Reshaping a minibinder against a Delftia DUF7668 protein

The surface we are looking at belongs to a DUF7668 domain-containing protein from Delftia. It is a stretch of beta strands with aromatic side chains on show, bordered by an acidic loop and the end of the chain. A 92-residue minibinder covered it, mostly with one long helix. Every structure and outcome here came from prediction, and nothing was measured.

The target sequence: MTESYLENNPRIISNIKSIIKEMAKENYDVLHTKNLLGDASPQEYIERSHDIFRGKLITIPPDDALQKSYVFDLPKDPNDKYAIDVFLWSNGEESDAVATFCVRRNPKSDAQAVYLYDLKIP

The starting binder: MKVELKDDMTLEEVIAELERKKREHPEFKEDFDYLIRLARGKHFYLDALRILEEEGIDDEFLRNYLESKVWIREHAIKIVIRRVEREYAELQ

In silico complex, binder last:
């Protein structure tokens, strides 16, 4: 019982990777339509992504890097039970950009269990 | 070049070392300014954690929140240092 939340929840990792794949395609409208985009409009995320990555391609983090993401318990939040801070990768290497994903308490489907809450540099 | 930030350095010592590196390598001025900002942020949250402990405040949510902010900055510092060191080596 020493394993982390992400080690025990491969579907959460899969959901995160699926969202990052769409971010790499700049499909923020698709994420929005699927209820996988939280804090800001698709246009705001596109602008933030261009400011942060400046022409570099977002790439899928390797599984061992994703497993080390920071999981933050949200005990008093009525909608989300965890926030997960993930360092994004660009052009095949780790960047200082952080995507925060939230895990819903009561998702309408497994595909909507995780959504992108925020994207920023610290 | 190597940027070594020891775990036992005070914030003032970290800033002094980063300022020295910035003067020696002005081509990386923006990166060192960013590292200084990350270090200041990290120590702000470390100070908050110390105060929480000294005051005996038992708030697991607040402690985890502050710890996440420290973790992010520690990891970002490592990422930026590795990038600067690689870019410097490539210029040689």
């Amino acid at each position: 019982m020493t394993e982390s939340y992400l080690e025990n929840n491969p579907r959460i990792i899969s959901n995160i990777k699926s969202i990052i794949k769409e971010m790499a395609k700049e499909n923020y409208d698709v994420l929005h339509t699927k209820n996988l985009l939280g804090d800001a409009s698709p246009q705001e995320y596109i602008e933030r992504s261009h400011d942060i990555f400046r022409g570099k391609l977002i790439t899928i983090p390797p599984d061992d890097a994703l497993q080390k993401s920071y999981v933050f318990d949200l005990p008093k939040d009525p909608n989300d039970k965890y926030a997960i801070d993930v360092f994004l990768w660009s052009n095949g290497e780790e960047s200082d950009a952080v995507a925060t994903f939230c895990v819903r308490r009561n998702p309408k489907s497994d595909a909507q269990a995780v959504y992108l809450y925020d994207l920023k540099i610290p | 070049m190597k940027v070594e930030l020891k775990d036992d350095m005070t914030l003032e010592e970290v800033i002094a070392e980063l300022e020295r590196k910035k003067r020696e390598h002005p081509e990386f001025k923006e990166d060192f300014d960013y590292l200084i900002r990350l270090a200041r942020g990290k120590h702000f949250y470390l100070d908050a954690l110390r105060i929480l402990e000294e005051e005996g405040i038992d708030d697991e949510f607040l402690r985890n929140y502050l710890e996440s902010k420290v973790w992010i900055r520690e990891h970002a510092i490592k990422i930026v240092i590795r990038r600067v060191e690689r870019e410097y080596a490539e210029l040689q």

Let us walk along that helix, the binder's third. Its Phe61, Asn64 and Tyr65 gathered around target Phe72, while Ser68 and Trp71 lay against target Tyr70. In the middle, binder Ile72 sat among target Asp85, Val98 and Pro122, and binder Trp71, His75, Ala76 and Ile79 surrounded target Phe87. At the acidic loop, binder His75 hydrogen-bonded to Glu94 and binder Arg86 paired with Glu93. From the second helix, Tyr34 reached target Asp96 and Leu38 met target Pro122. Each variant was made from the best design so far, the baseline, and compared with it.

The first swap, R73K, ranked far lower than the baseline. Binder Arg73 had only grazed target Pro122, yet with lysine the binder could not be placed reliably. Lysine keeps the charge but lacks arginine's reach and flat guanidinium group. Those may have mattered, though so faint a contact explained little.

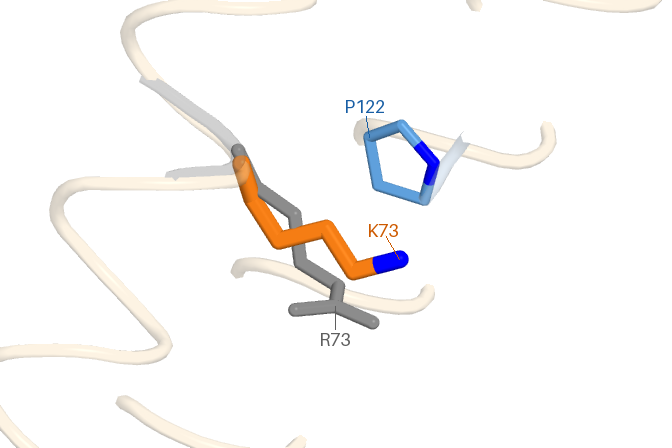
R73K laid onto the earlier pose near target Pro122, with the old side chain gray, the new one orange and target residues blue. Here and below, any dashes link polar atoms that lie close in one sampled model; a bond that most other predictions lack is treated as absent in the text.

Y65K and A76I came together, and the ranking fell a long way. Binder Tyr65 had rested on target Phe72 and Ala76 on target Phe87, but the variant had no dependable binding position. A branched isoleucine may have crowded a space suited to alanine, although the pair did not separate the two effects.

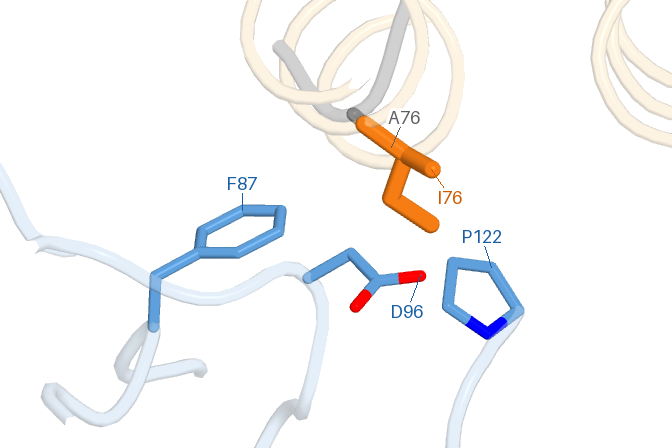
A76I laid onto the earlier pose, with target Phe87, Asp96 and Pro122.

Combining L52M with I72V left the ranking about level. Position 52, in the binder's second helix, made no lasting contact with the target as either residue. Valine at 72, one carbon smaller than isoleucine, kept target Asp85 and Pro122 but let go of Val98. Neither swap was kept.

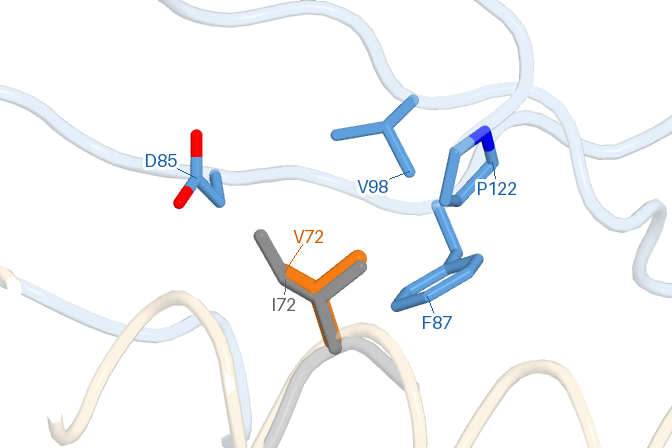
I72V among target Asp85, Phe87, Val98 and Pro122.

S68A with I79V also ranked alongside the baseline. Alanine at 68 kept serine's contact with target Tyr70 and added Phe72. Valine at 79 stayed against target Glu94 and Ser95 but no longer reached Phe87. A gain and a loss may have cancelled, or both may have been too small to matter.

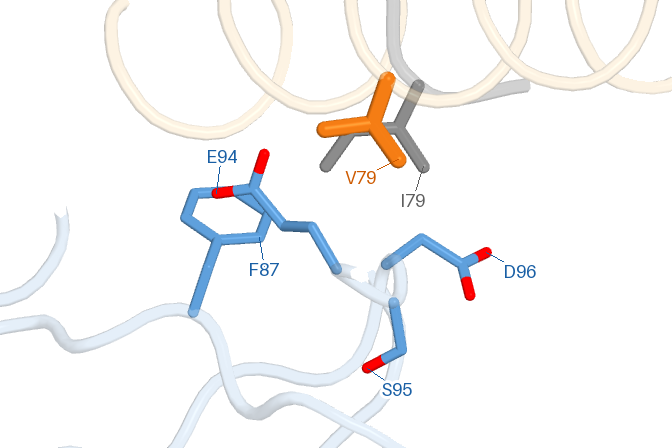
I79V beside target Phe87, Glu94, Ser95 and Asp96.

On its own, I72V made no real difference to the ranking. Valine again touched target Asp85 and Pro122, this time trading Val98 for Phe87. The site apparently tolerated a smaller branched side chain, and the starting design remained the baseline.

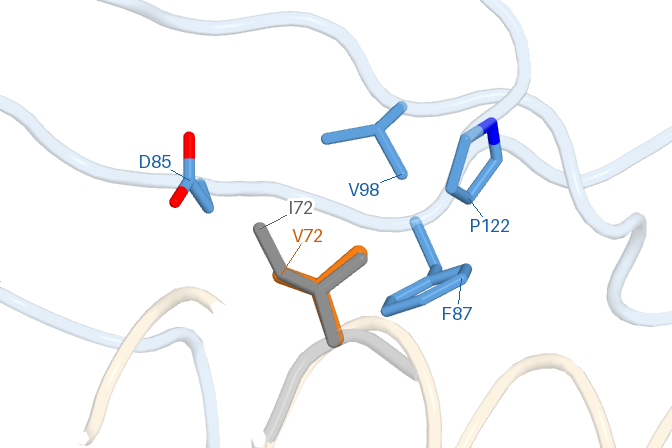
I72V with target Asp85, Phe87, Val98 and Pro122.

At the same position, I72F ranked much lower. Where isoleucine had nestled among target Asp85, Val98 and Pro122, phenylalanine left the complex without a trustworthy arrangement. Since valine had been tolerated, the likely reading was that a rigid ring was too large for this space.

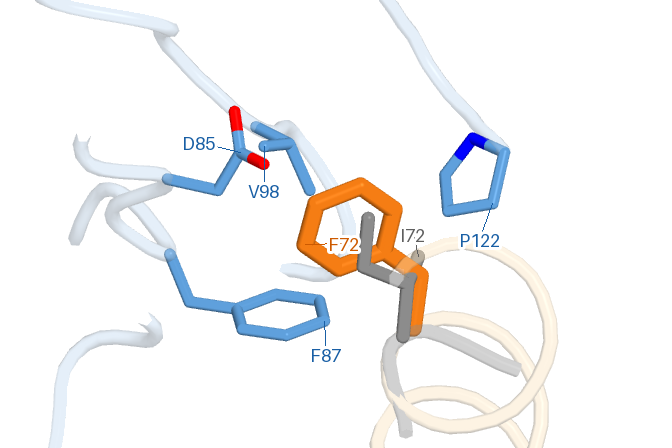
I72F and target Asp85, Phe87, Val98 and Pro122.

The next variant carried L38G and R86G, and it landed far below the baseline. Binder Leu38 lost its nonpolar contact with target Pro122, and Arg86 its salt bridge to target Glu93. Binder Tyr34 also came away from target Asp96, hydrogen bond included. Glycine offers no side chain and tends to loosen helices, so either swap could have done the damage.

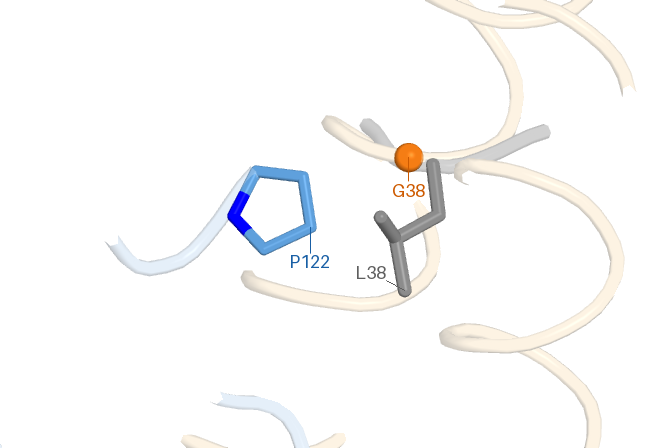
L38G next to target Pro122.

With N64E, the ranking held about steady. Glutamate stayed on target Phe72, as asparagine had, and added a backbone hydrogen bond with target Tyr70. Farther along, binder Arg83 formed a salt bridge with target Asp96. Such polar contacts compete with water, which may be why they brought no advantage.

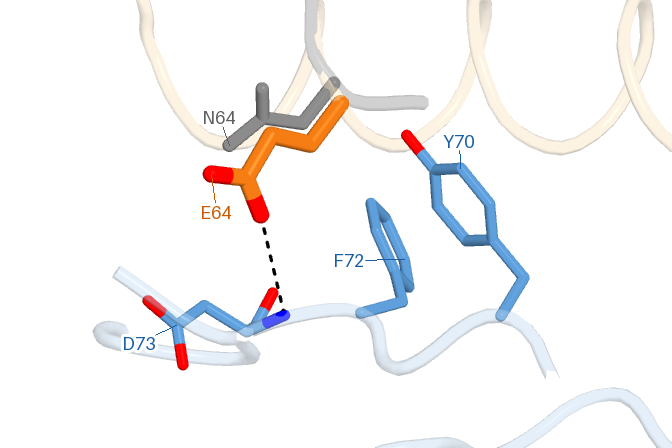
N64E near target Tyr70, Phe72 and Asp73.

A76G sent the design far down the ranking. The methyl group of binder Ala76 had lain against target Phe87, and without it no convincing complex emerged. Lost packing, a floppier helix or both could have been responsible. Together with the earlier isoleucine variant, this suggested a spot sized for alanine.

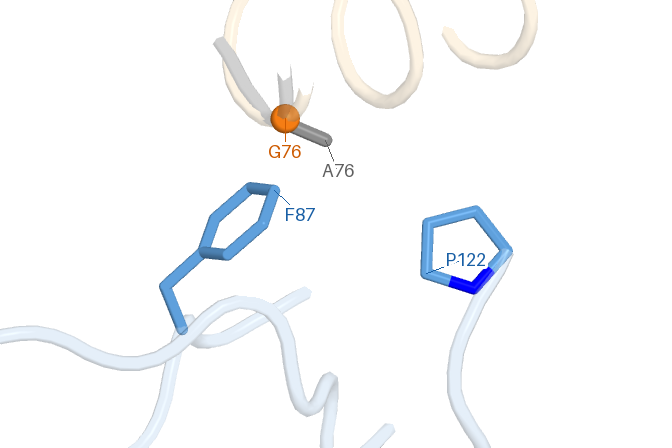
A76G laid onto the earlier pose, with target Phe87 and Pro122.

S68A was then paired with I72V, and this variant ranked far higher. Binder Ala68 touched target Phe72 as well as Tyr70, while Val72 held target Asp85 and Pro122 and exchanged Val98 for Phe87. Alanine favors a helix more than serine does and presents a nonpolar face to aromatic rings, so the two small side chains may have let the helix settle better on the strands.

Recall that I72V alone had changed little, as had S68A alongside I79V. The benefit may have needed both swaps, but S68A was never tried alone. Both were carried forward in the new baseline.

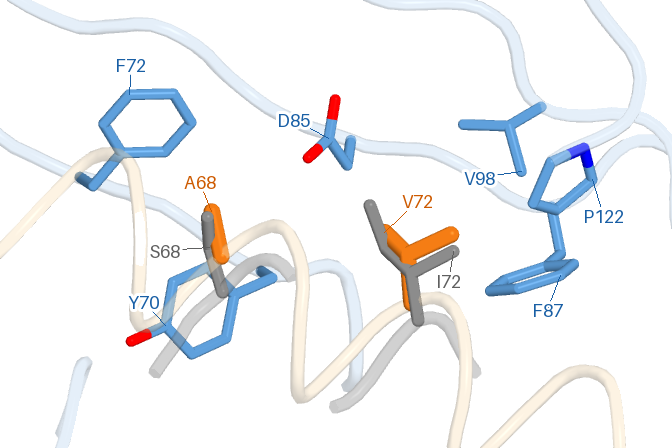
I72V and S68A with target Tyr70, Phe72, Asp85, Phe87, Val98 and Pro122.

Against that baseline, N64H with E67F ranked much lower. Histidine at 64 preserved the contact with target Phe72, and phenylalanine at 67 leaned on target Tyr70, which glutamate had only skimmed. Elsewhere, binder Phe61 lost target Pro75, and binder Glu60 moved away from the similarly charged target Asp73. This end of the helix may have shifted, but the contacts did not clearly account for so large a drop.

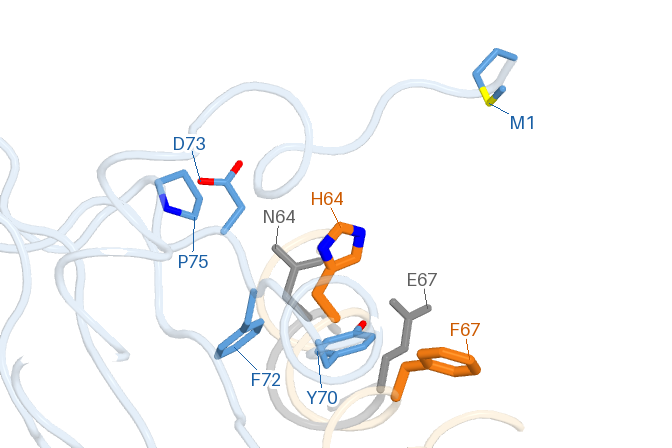
N64H and E67F with target Met1, Tyr70, Phe72, Asp73 and Pro75.

E60D together with I79R lowered the ranking sharply. Aspartate at 60 no longer sat near target Asp73 and found no regular partner. Arginine at 79 made a salt bridge to target Asp96 but gave up isoleucine's contacts with Phe87 and Ser95. The hydrogen bond from binder Tyr34 to Asp96 also disappeared, as did the bridge from binder Arg86 to Glu93. Arginine plausibly disturbed the arrangement at the acidic loop, though E60D may have contributed.

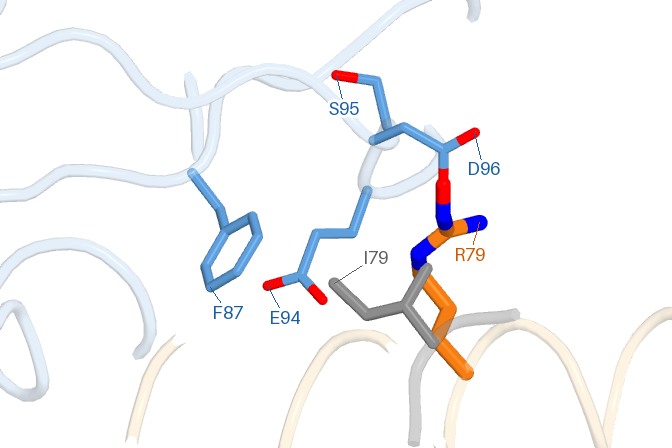
I79R among target Phe87, Glu94, Ser95 and Asp96.

The charge reversal E60R ranked about even with the baseline. Arginine turned the like-charge encounter with target Asp73 into a salt bridge and touched target Pro75. Binder Asn64 gained a hydrogen bond to Asp73, and binder Trp71 a contact with target Ser69. The chemistry looked attractive, but the ranking did not reflect it, and Glu60 stayed.

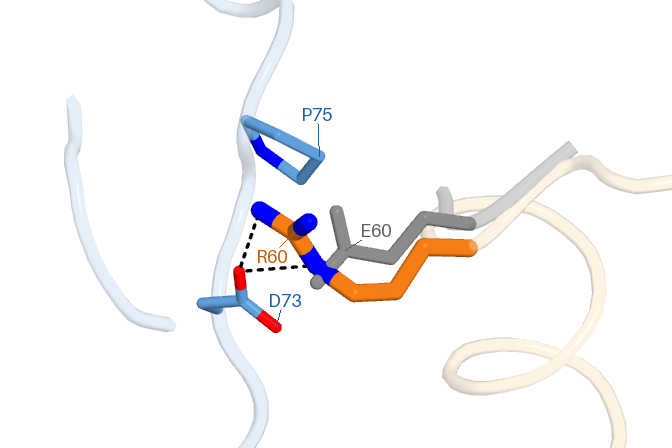
E60R beside target Asp73 and Pro75.

E60I, at the same site, ranked lower. Isoleucine removed the negative charge near target Asp73 but made no consistent contact of its own. With glutamate and arginine faring alike, this position seemed to prefer a long polar side chain, whatever its charge.

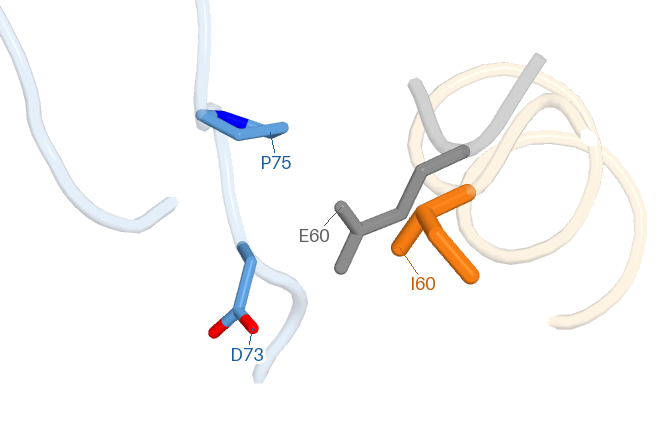
E60I with target Asp73 and Pro75.

Y65K, now by itself, ranked higher and joined the baseline. By this stage binder Tyr65 only brushed target Phe72, and lysine did the same, so the contacts did not explain the gain. Lysine may simply have suited a helical position with little packing to do. The result also pointed to A76I as the likelier trouble in the earlier pair, although the baseline had changed since then.

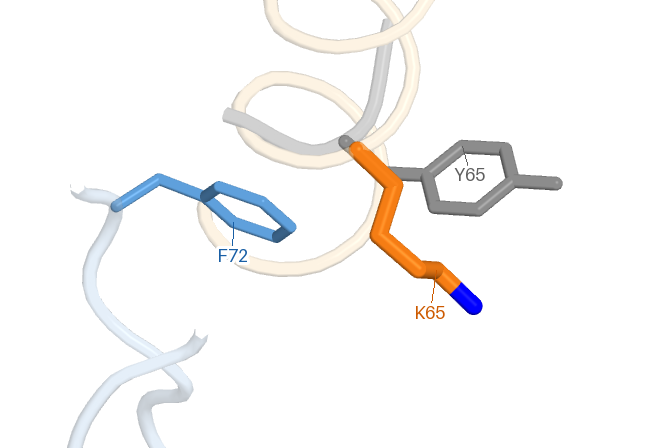
Y65K next to target Phe72.

R83I came out far lower in the ranking. Binder Arg83 had made only glancing contact with target Asp96, but with isoleucine the binder's placement became uncertain. A positive charge near the acidic loop may have helped even without a steady salt bridge.

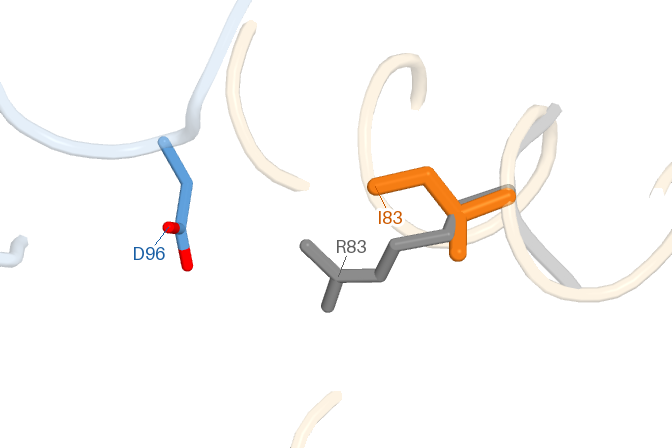
R83I laid onto the earlier pose, near target Asp96.

The best design overall therefore carried Y65K, S68A and I72V. It ranked far higher than the start, and its interface was predicted with confidence.

The final binder: MKVELKDDMTLEEVIAELERKKREHPEFKEDFDYLIRLARGKHFYLDALRILEEEGIDDEFLRNKLEAKVWVREHAIKIVIRRVEREYAELQ

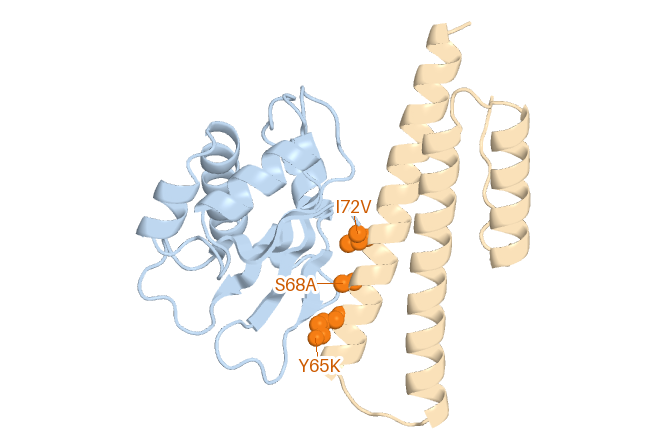
The whole final complex, with the target pale blue, the binder pale orange and the side chains that differ from the start as orange spheres.

So what did this target want from a binder? The predictions favored a helix with small nonpolar side chains at the center of the interface: Ala68 against target Tyr70 and Phe72, Val72 among target Asp85, Phe87 and Pro122, and Ala76 against Phe87. Larger binder residues framed them, with Trp71, His75 and Ile79 around target Phe87, Asn64 on target Phe72, Phe61 by target Leu74 and Pro75, and Leu38 and Arg73 on target Pro122.

At the acidic loop, the favored design offered hydrogen bonds and positive charge, from binder Tyr34 to Asp96, His75 and Arg82 to Glu94, and Arg86 to Glu93, with Arg83 nearby. Long polar side chains suited binder positions 60 and 65. The predictions disfavored an aromatic ring at 72, glycine or probably bulk at 76, lysine at 73, isoleucine at 60 or 83, and stripping positions 38 and 86 to glycine together. Extra salt bridges were not enough to lift a design, and the largest predicted gain came from a subtle change of fit over the target's aromatic strands.